The target is the ribosome hibernation promoting factor of a Legionellales bacterium.

Target sequence: MSLETPIIFTGHHIDVTEPLRDFTTKKFERLLRHFGRIISINVTFEVVKLSQIAKATINAAGKSFHADSESNNMYESVDLLVDKLDRQIKEHKQREHEH

Starting nanobody, numbered sequentially along its chain: QVQLQESGGGLVQAGGSLRLSCAASGHTDDLVRVGWFRQAPGKEREFVGAIQLYDGDTSYADSVKDRFTISRDNAKNTVYLEMNNLKPEDTAVYYCAAGERARRTFSEPSDYDYWGQGTQVTVSS

All structures and outcomes here are computed predictions, untested by experiment.

Were the binder to carry p.Tyr54Phe and p.Arg104Asn, how would it fare? Its Tyr54, in CDR2, rests against target Phe23 and Tyr75, while Arg104, in CDR3, hydrogen-bonds to target Asn72 and forms a salt bridge with Glu76. It is predicted to do worse than the starting design. The variant cannot be placed reliably on the target, and this trial cannot separate the two replacements.

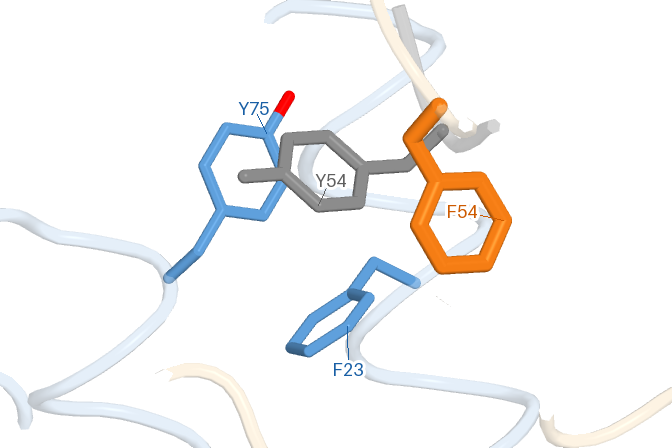
The binder's p.Tyr54Phe, old side chain in gray and new in orange, with target Phe23 and Tyr75 in blue. The close-ups each come from a single predicted structure, whose polar contacts are dashed; the text counts only contacts that most of the models share.

Is p.Tyr54Phe alone good or bad for binding? It removes only the hydroxyl from the ring beside target Phe23 and Tyr75. Bad, according to the prediction. The binding position is again uncertain, suggesting that the hydroxyl matters, although the contacts do not show why.

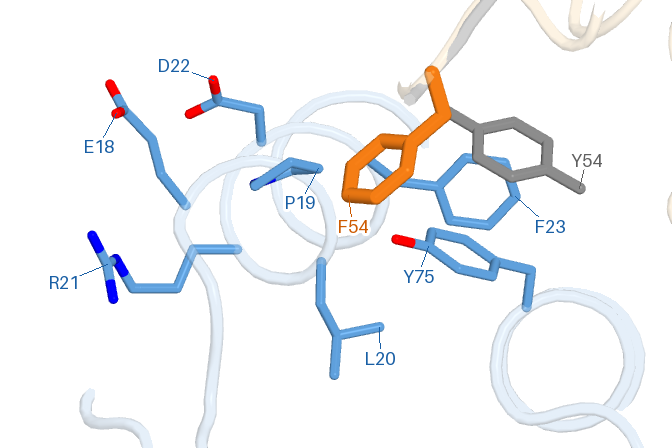
The p.Tyr54Phe variant laid onto the earlier pose, near target Pro19, Asp22, Phe23 and Tyr75.

Which way, if any, does binding move with p.Arg103Gln, at a CDR3 arginine that only grazes target Glu76? Predicted binding stays about level, so the starting design remains the current lead. Glutamine grazes the same residue, and binder Arg101 gains contact with target Asp79. The charge at position 103 seems to contribute little.

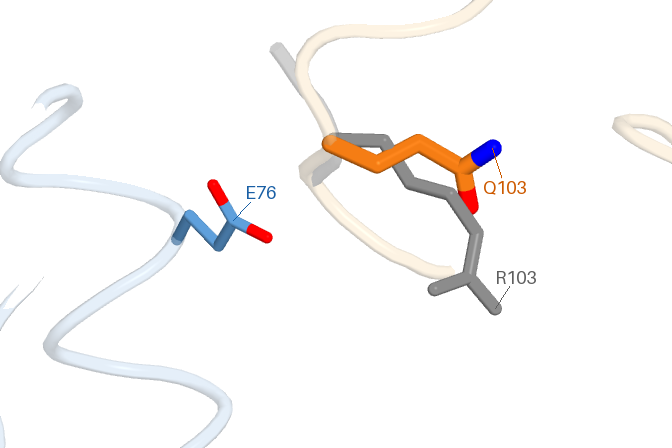
The binder's p.Arg103Gln beside target Glu76.

Is the interaction likely to be reinforced by p.Asp57Ser with p.Arg103Tyr? Binder Asp57, in CDR2, has no lasting contact, and Arg103 just brushes target Glu76. Yes, it is predicted to be, and both replacements enter the current lead. Ser57 still has no steady partner, Tyr103 skims target Asn73 and Glu76, and binder Arg101 again meets target Asp79. Shedding a negative charge might suit this largely acidic site, but the contacts neither explain the gain nor assign it to either replacement.

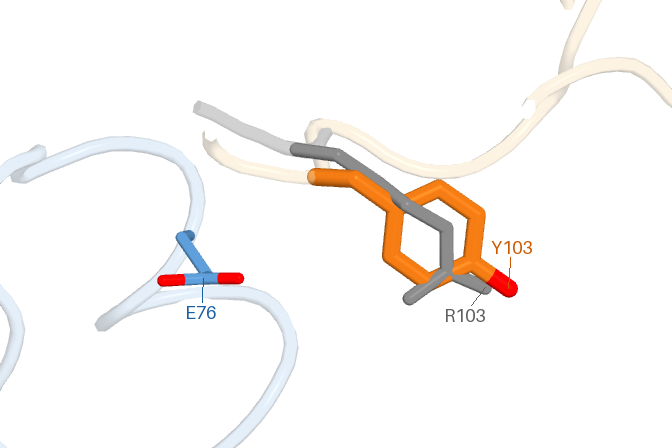
The binder's p.Arg103Tyr beside target Glu76.

Can p.Glu100Asp, shortening a CDR3 residue that has a backbone hydrogen bond with target Lys27, out-bind the current lead? No, it is predicted to fall short. That bond survives and binder Tyr103 settles against target Glu76 and Asp79, but binder Ala102 loses target Phe23, and binder Arg101 comes near the like-charged Lys27. The shorter side chain may shift the loop unfavorably.

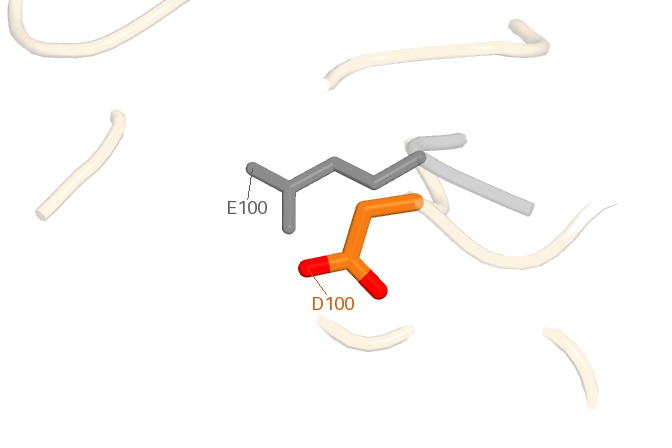
Close-up of the binder's p.Glu100Asp.

Does p.Asp29Glu with p.Arg104Tyr strengthen binding? Binder Asp29, in CDR1, has a backbone hydrogen bond with target Lys26. Binder Arg104 lies against target Asn72 and holds Glu76 by a salt bridge and a backbone hydrogen bond. No, modelled binding gets weaker. Glu29 hardly reaches target Lys26, and Tyr104 leans on target Asn72 and Asn73 without bonding to Glu76. Either loss of polar contact could be responsible.

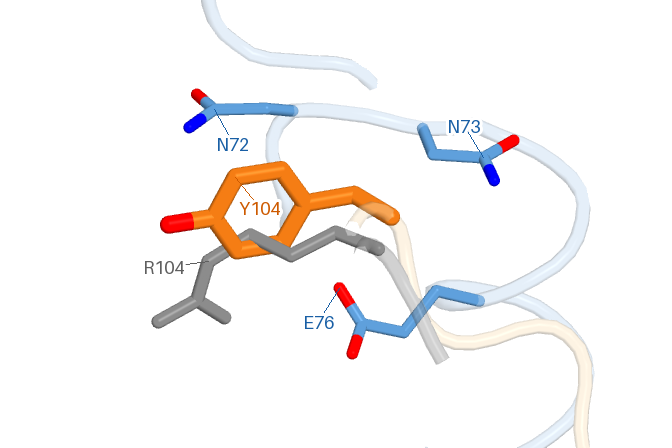
The binder's p.Arg104Tyr with target Asn72, Asn73 and Glu76.

How would the binder fare with p.Arg101Met and p.Ala102Lys? In CDR3, Arg101 touches target Asp79 and pairs with Asp83, while Ala102 nestles against target Phe23 and Tyr75 and has a backbone hydrogen bond with Asp79. It is predicted to fare far worse than the current lead. No dependable arrangement emerges. Methionine cannot form the salt bridge, and lysine may be too long and polar for alanine's aromatic niche, but their effects are not separated.

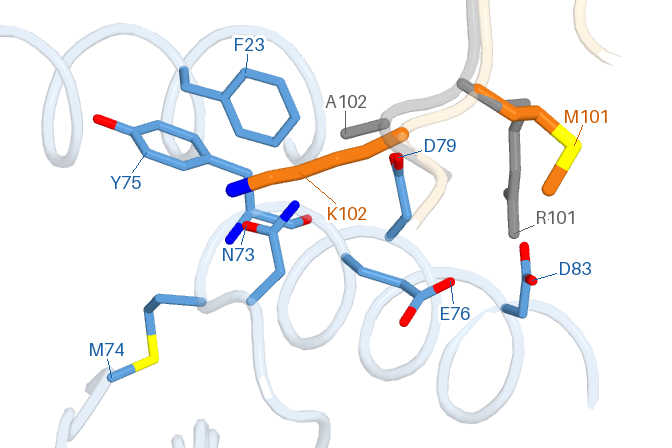
The p.Arg101Met and p.Ala102Lys variant laid onto the earlier pose, near target Phe23, Tyr75, Asp79 and Asp83.

Is p.Arg104Ser good or bad for binding, given that the arginine contacts target Asn72 and pairs with Glu76? Good, in the prediction, and Ser104 joins the current lead. It gives up the Asn72 contact, keeps the backbone hydrogen bond with target Glu76 and exchanges the salt bridge for a hydrogen bond. A short hydroxyl side chain may hold this glutamate without the cost of immobilizing a long, flexible one.

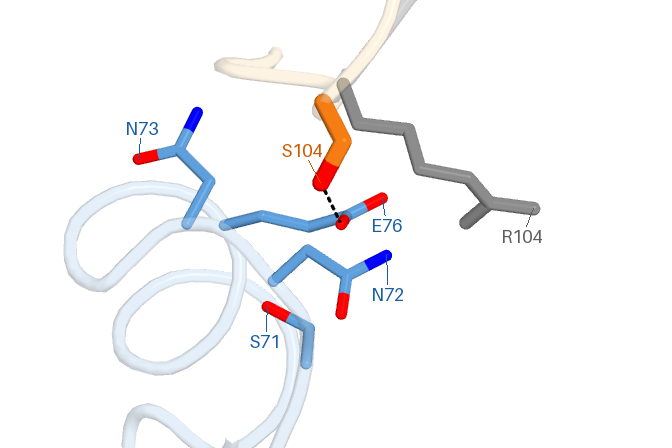
The binder's p.Arg104Ser with target Ser71, Asn72, Asn73 and Glu76.

In which direction does binding go when p.Ser104Trp replaces that hydrogen-bonding partner of target Glu76? Downward, as modelled. Tryptophan lies against target Asn72, but the bonds to Glu76 disappear, as does a backbone hydrogen bond between binder Ala102 and target Asn73. Added bulk apparently cannot make up for these polar links.

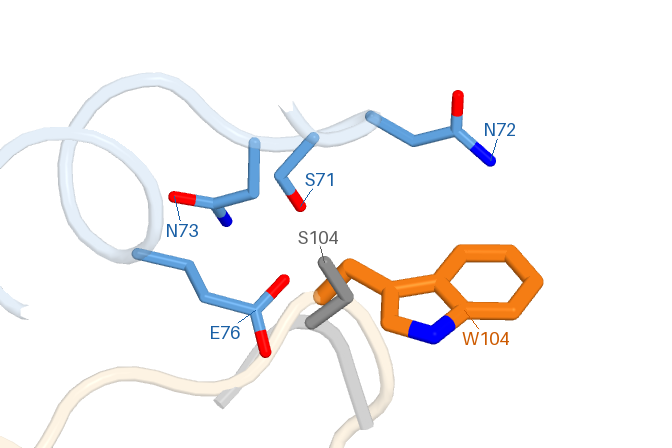
The binder's p.Ser104Trp with target Ser71, Asn72, Asn73 and Glu76.

Are p.Asp29Thr and p.Tyr103Phe likely to reinforce the interaction? Binder Asp29 has its backbone bond with target Lys26, and Tyr103 sits at the fringe of target Asn73 and Glu76. No, they are expected to undermine it. Thr29 keeps the bond, and Phe103 gains a backbone hydrogen bond with target Asn73 as binder Ala102 loses its own. This exchange does not clearly explain the decline.

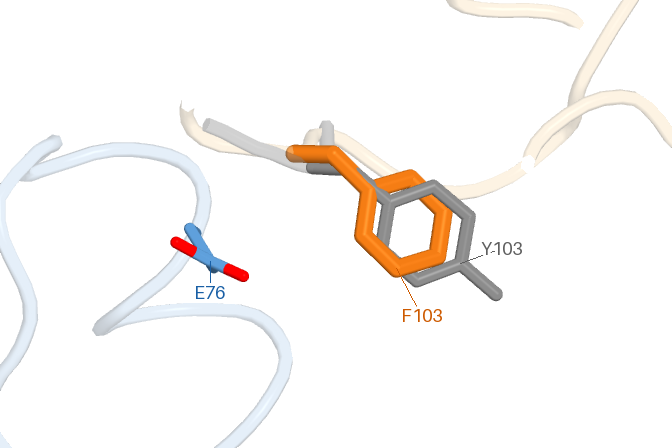
The binder's p.Tyr103Phe beside target Glu76.

Can p.Val32Phe, enlarging a CDR1 residue that rests on target Phe23, out-bind the current lead? Yes, it is predicted to, and it is carried forward. Phe32 reaches both target Phe23 and Tyr75, and fuller coverage of these rings plausibly helps. Binder Tyr54 trades target Tyr75 for Asp22, binder Asp55 meets target Pro19, and binder Arg101 adds a salt bridge to target Asp79. The backbone bonds from binder Asp29 and Ala102 to target Lys26 and Asn73, respectively, are lost.

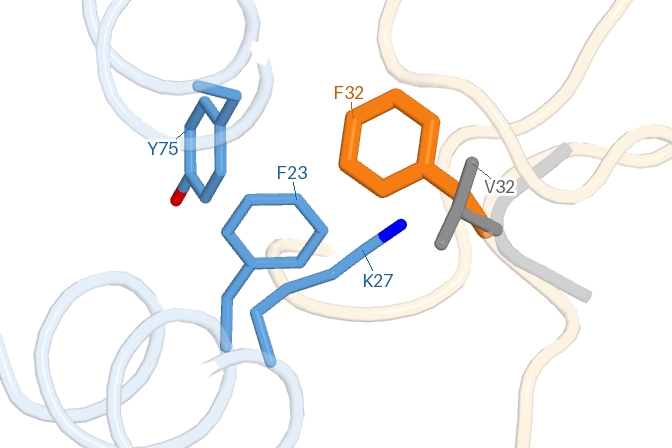
The binder's p.Val32Phe with target Phe23, Lys27 and Tyr75.

Does p.Gln52Phe, at a CDR2 glutamine in faint contact with target Tyr75, strengthen binding? No, computed binding gets far weaker. Phe52 presses against that tyrosine, but binder Asp55 loses target Pro19. With binder Phe32 already on the same tyrosine, the two large rings may crowd each other.

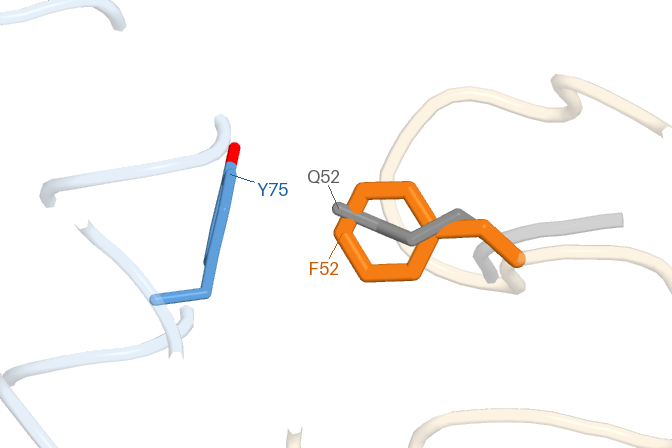
The binder's p.Gln52Phe beside target Tyr75.

Were the binder to carry p.Tyr54Leu and p.Arg101Lys, how would it compare? Its Tyr54 lies against target Asp22 and Phe23, and its Arg101 forms salt bridges with target Asp79 and Asp83. It is predicted to be far worse than the current lead, with no trustworthy placement. Leucine lacks the ring and hydroxyl, and lysine keeps the charge but lacks arginine's broad hydrogen-bonding group, so either could be at fault.

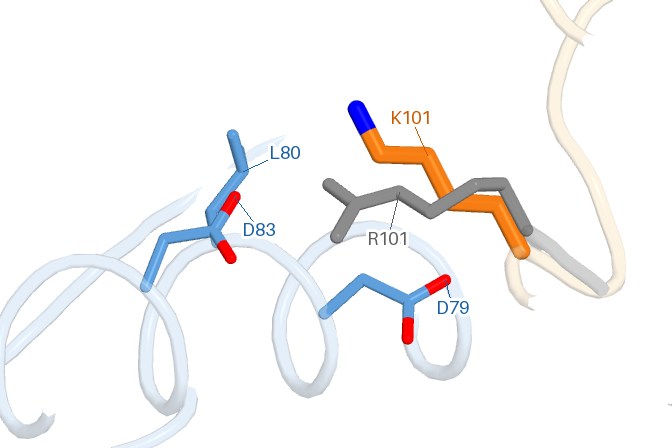
The binder's p.Arg101Lys with target Asp79, Leu80 and Asp83.

Is p.Asp29Leu with p.Asp30Ser good or bad for binding? In the current lead, these CDR1 aspartates form salt bridges with target Lys26 and Arg30, respectively. Very bad, the prediction says. The binder's position becomes uncertain, suggesting that this basic stretch of target helix needs an acidic partner at one or both positions.

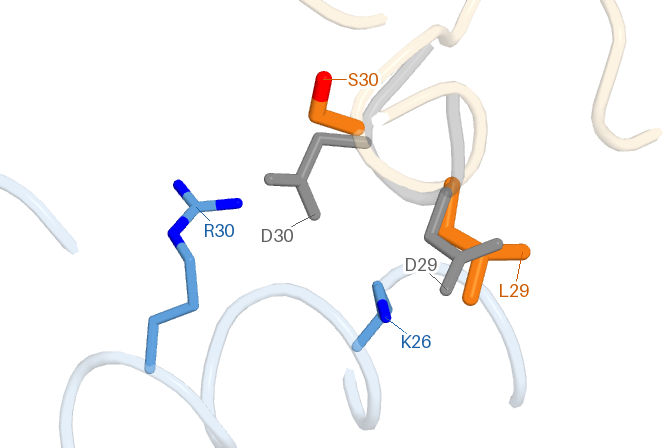
The p.Asp29Leu and p.Asp30Ser variant laid onto the earlier pose, near target Lys26 and Arg30.

Which way does binding move with p.Phe32Val and p.Gln52Phe together? Binder Phe32 covers target Phe23 and Tyr75, while Gln52 scarcely reaches the latter. Predicted binding moves upward, making this the current lead. Phe52 now spans both target rings and Val32 retains Phe23, although binder Arg101 loses its salt bridge with target Asp79. The same Phe52 fares far worse alongside Phe32, so the patch probably has room for only one of these phenylalanines.

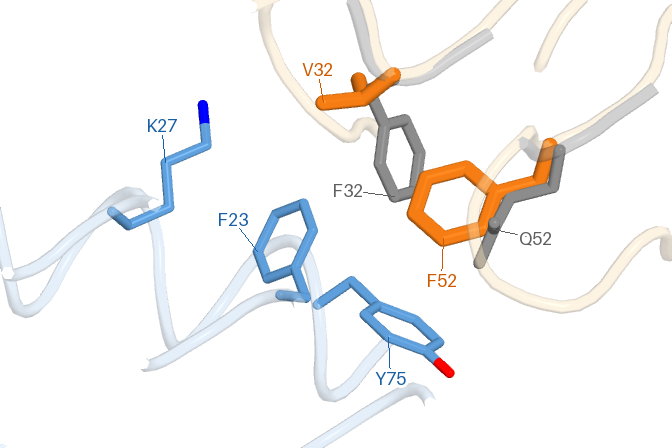
The binder's p.Phe32Val and p.Gln52Phe with target Phe23, Lys27 and Tyr75.

Is the interaction likely to be reinforced by p.Tyr54Arg, where the tyrosine rests on target Asp22 and Phe23? No, it is predicted to be severely undermined. No clear binding arrangement remains. Arginine could in principle pair with the aspartate, but tyrosine's fit appears to matter more.

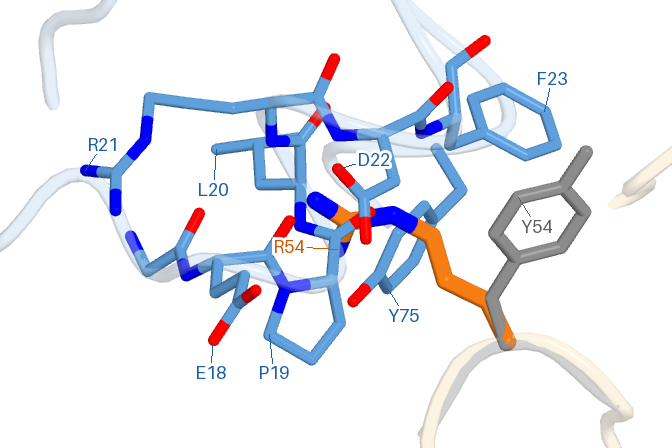
The p.Tyr54Arg variant laid onto the earlier pose, near target Pro19, Asp22, Phe23 and Tyr75.

Can p.Ser104Val, replacing the serine bonded to target Glu76, out-bind the current lead? No, it is predicted to fall far short. Valine touches target Asn72 and makes no bond to Glu76. Modest size alone seems insufficient, which points to serine's hydroxyl, though valine's branching may also interfere.

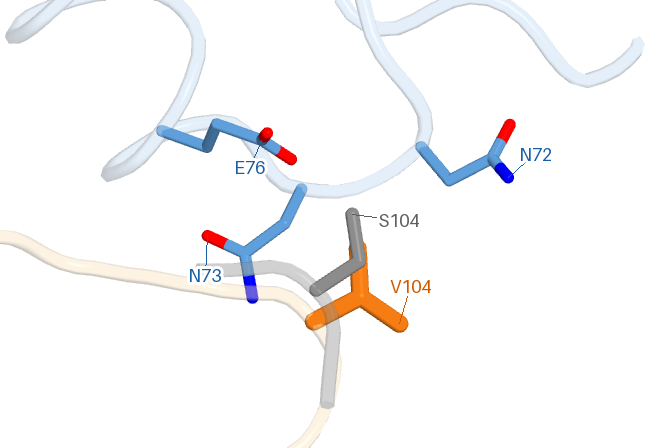
The binder's p.Ser104Val with target Asn72, Asn73 and Glu76.

Does p.Tyr103Arg, restoring arginine where tyrosine skims target Asn73 and Glu76, strengthen binding? No, predicted binding stays about the same, and Tyr103 is kept. Arginine makes the same glancing contacts. This hints that binder Ser57 contributes to the gain it shared with Tyr103, though no trial tests it alone.

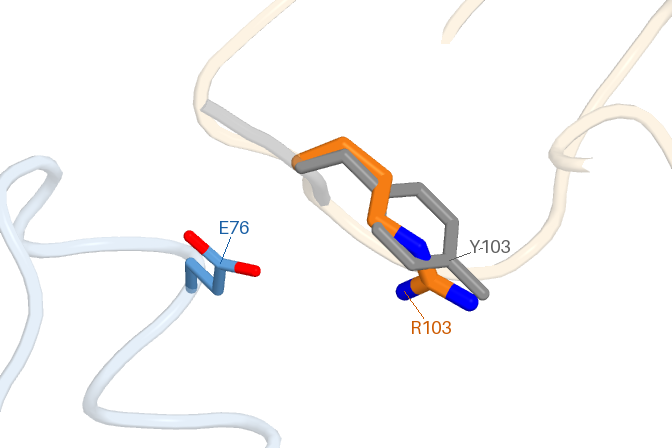
The binder's p.Tyr103Arg beside target Glu76.

How would the binder fare with p.Tyr54Lys and p.Arg101Lys? Its Tyr54 contacts target Asp22 and Phe23, while its Arg101 touches target Asp79 and pairs with Asp83. It is predicted to fare far worse than the current lead, and cannot be positioned with confidence. Losing the tyrosine could be enough to explain this, so the effect of Lys101 remains unresolved.

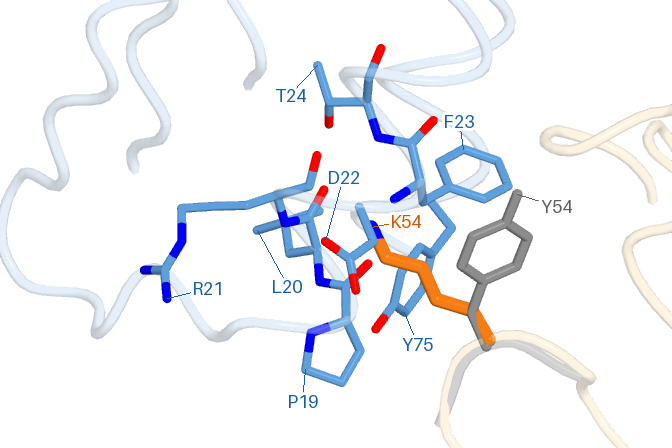
The binder's p.Tyr54Lys, with the variant laid onto the earlier pose, near target Pro19, Asp22, Phe23 and Tyr75.

The best design overall carries p.Gln52Phe, p.Asp57Ser, p.Arg103Tyr and p.Arg104Ser. Its interface is modelled with confidence, and it is predicted to bind far better than the starting nanobody.

Final sequence: QVQLQESGGGLVQAGGSLRLSCAASGHTDDLVRVGWFRQAPGKEREFVGAIFLYDGSTSYADSVKDRFTISRDNAKNTVYLEMNNLKPEDTAVYYCAAGERAYSTFSEPSDYDYWGQGTQVTVSS

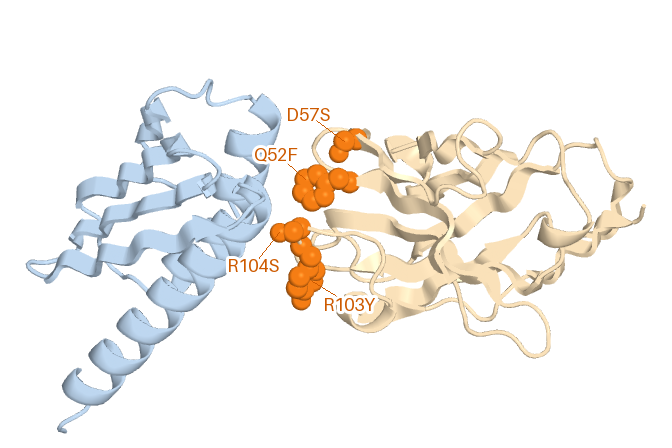
The whole final complex, target in pale blue and binder in pale orange, with side chains that differ from the start as orange spheres.

The predictions favor a binder that covers target Phe23 and Tyr75 without crowding them: phenylalanine at 52 with the smaller valine at 32, tyrosine at 54 and a compact alanine at 102. Around that core, they favor polar partners for the target's charges. Binder Arg101 pairs with target Asp83, the small hydroxyl of binder Ser104 suits target Glu76, and an acidic CDR1 faces the basic stretch, with binder Asp30 pairing with target Lys26 in the final design. Binder Asp55 rests on target Pro19, and binder Glu100, preferred over aspartate, has a backbone bond with target Lys27. Binder position 103 is more tolerant.

The predictions argue against phenylalanine at both 32 and 52, replacing Tyr54 even with phenylalanine, and hydrophobic side chains at 104. On the evidence of paired replacements only, they also discourage stripping the acids from CDR1 or disturbing binder Arg101 and Ala102.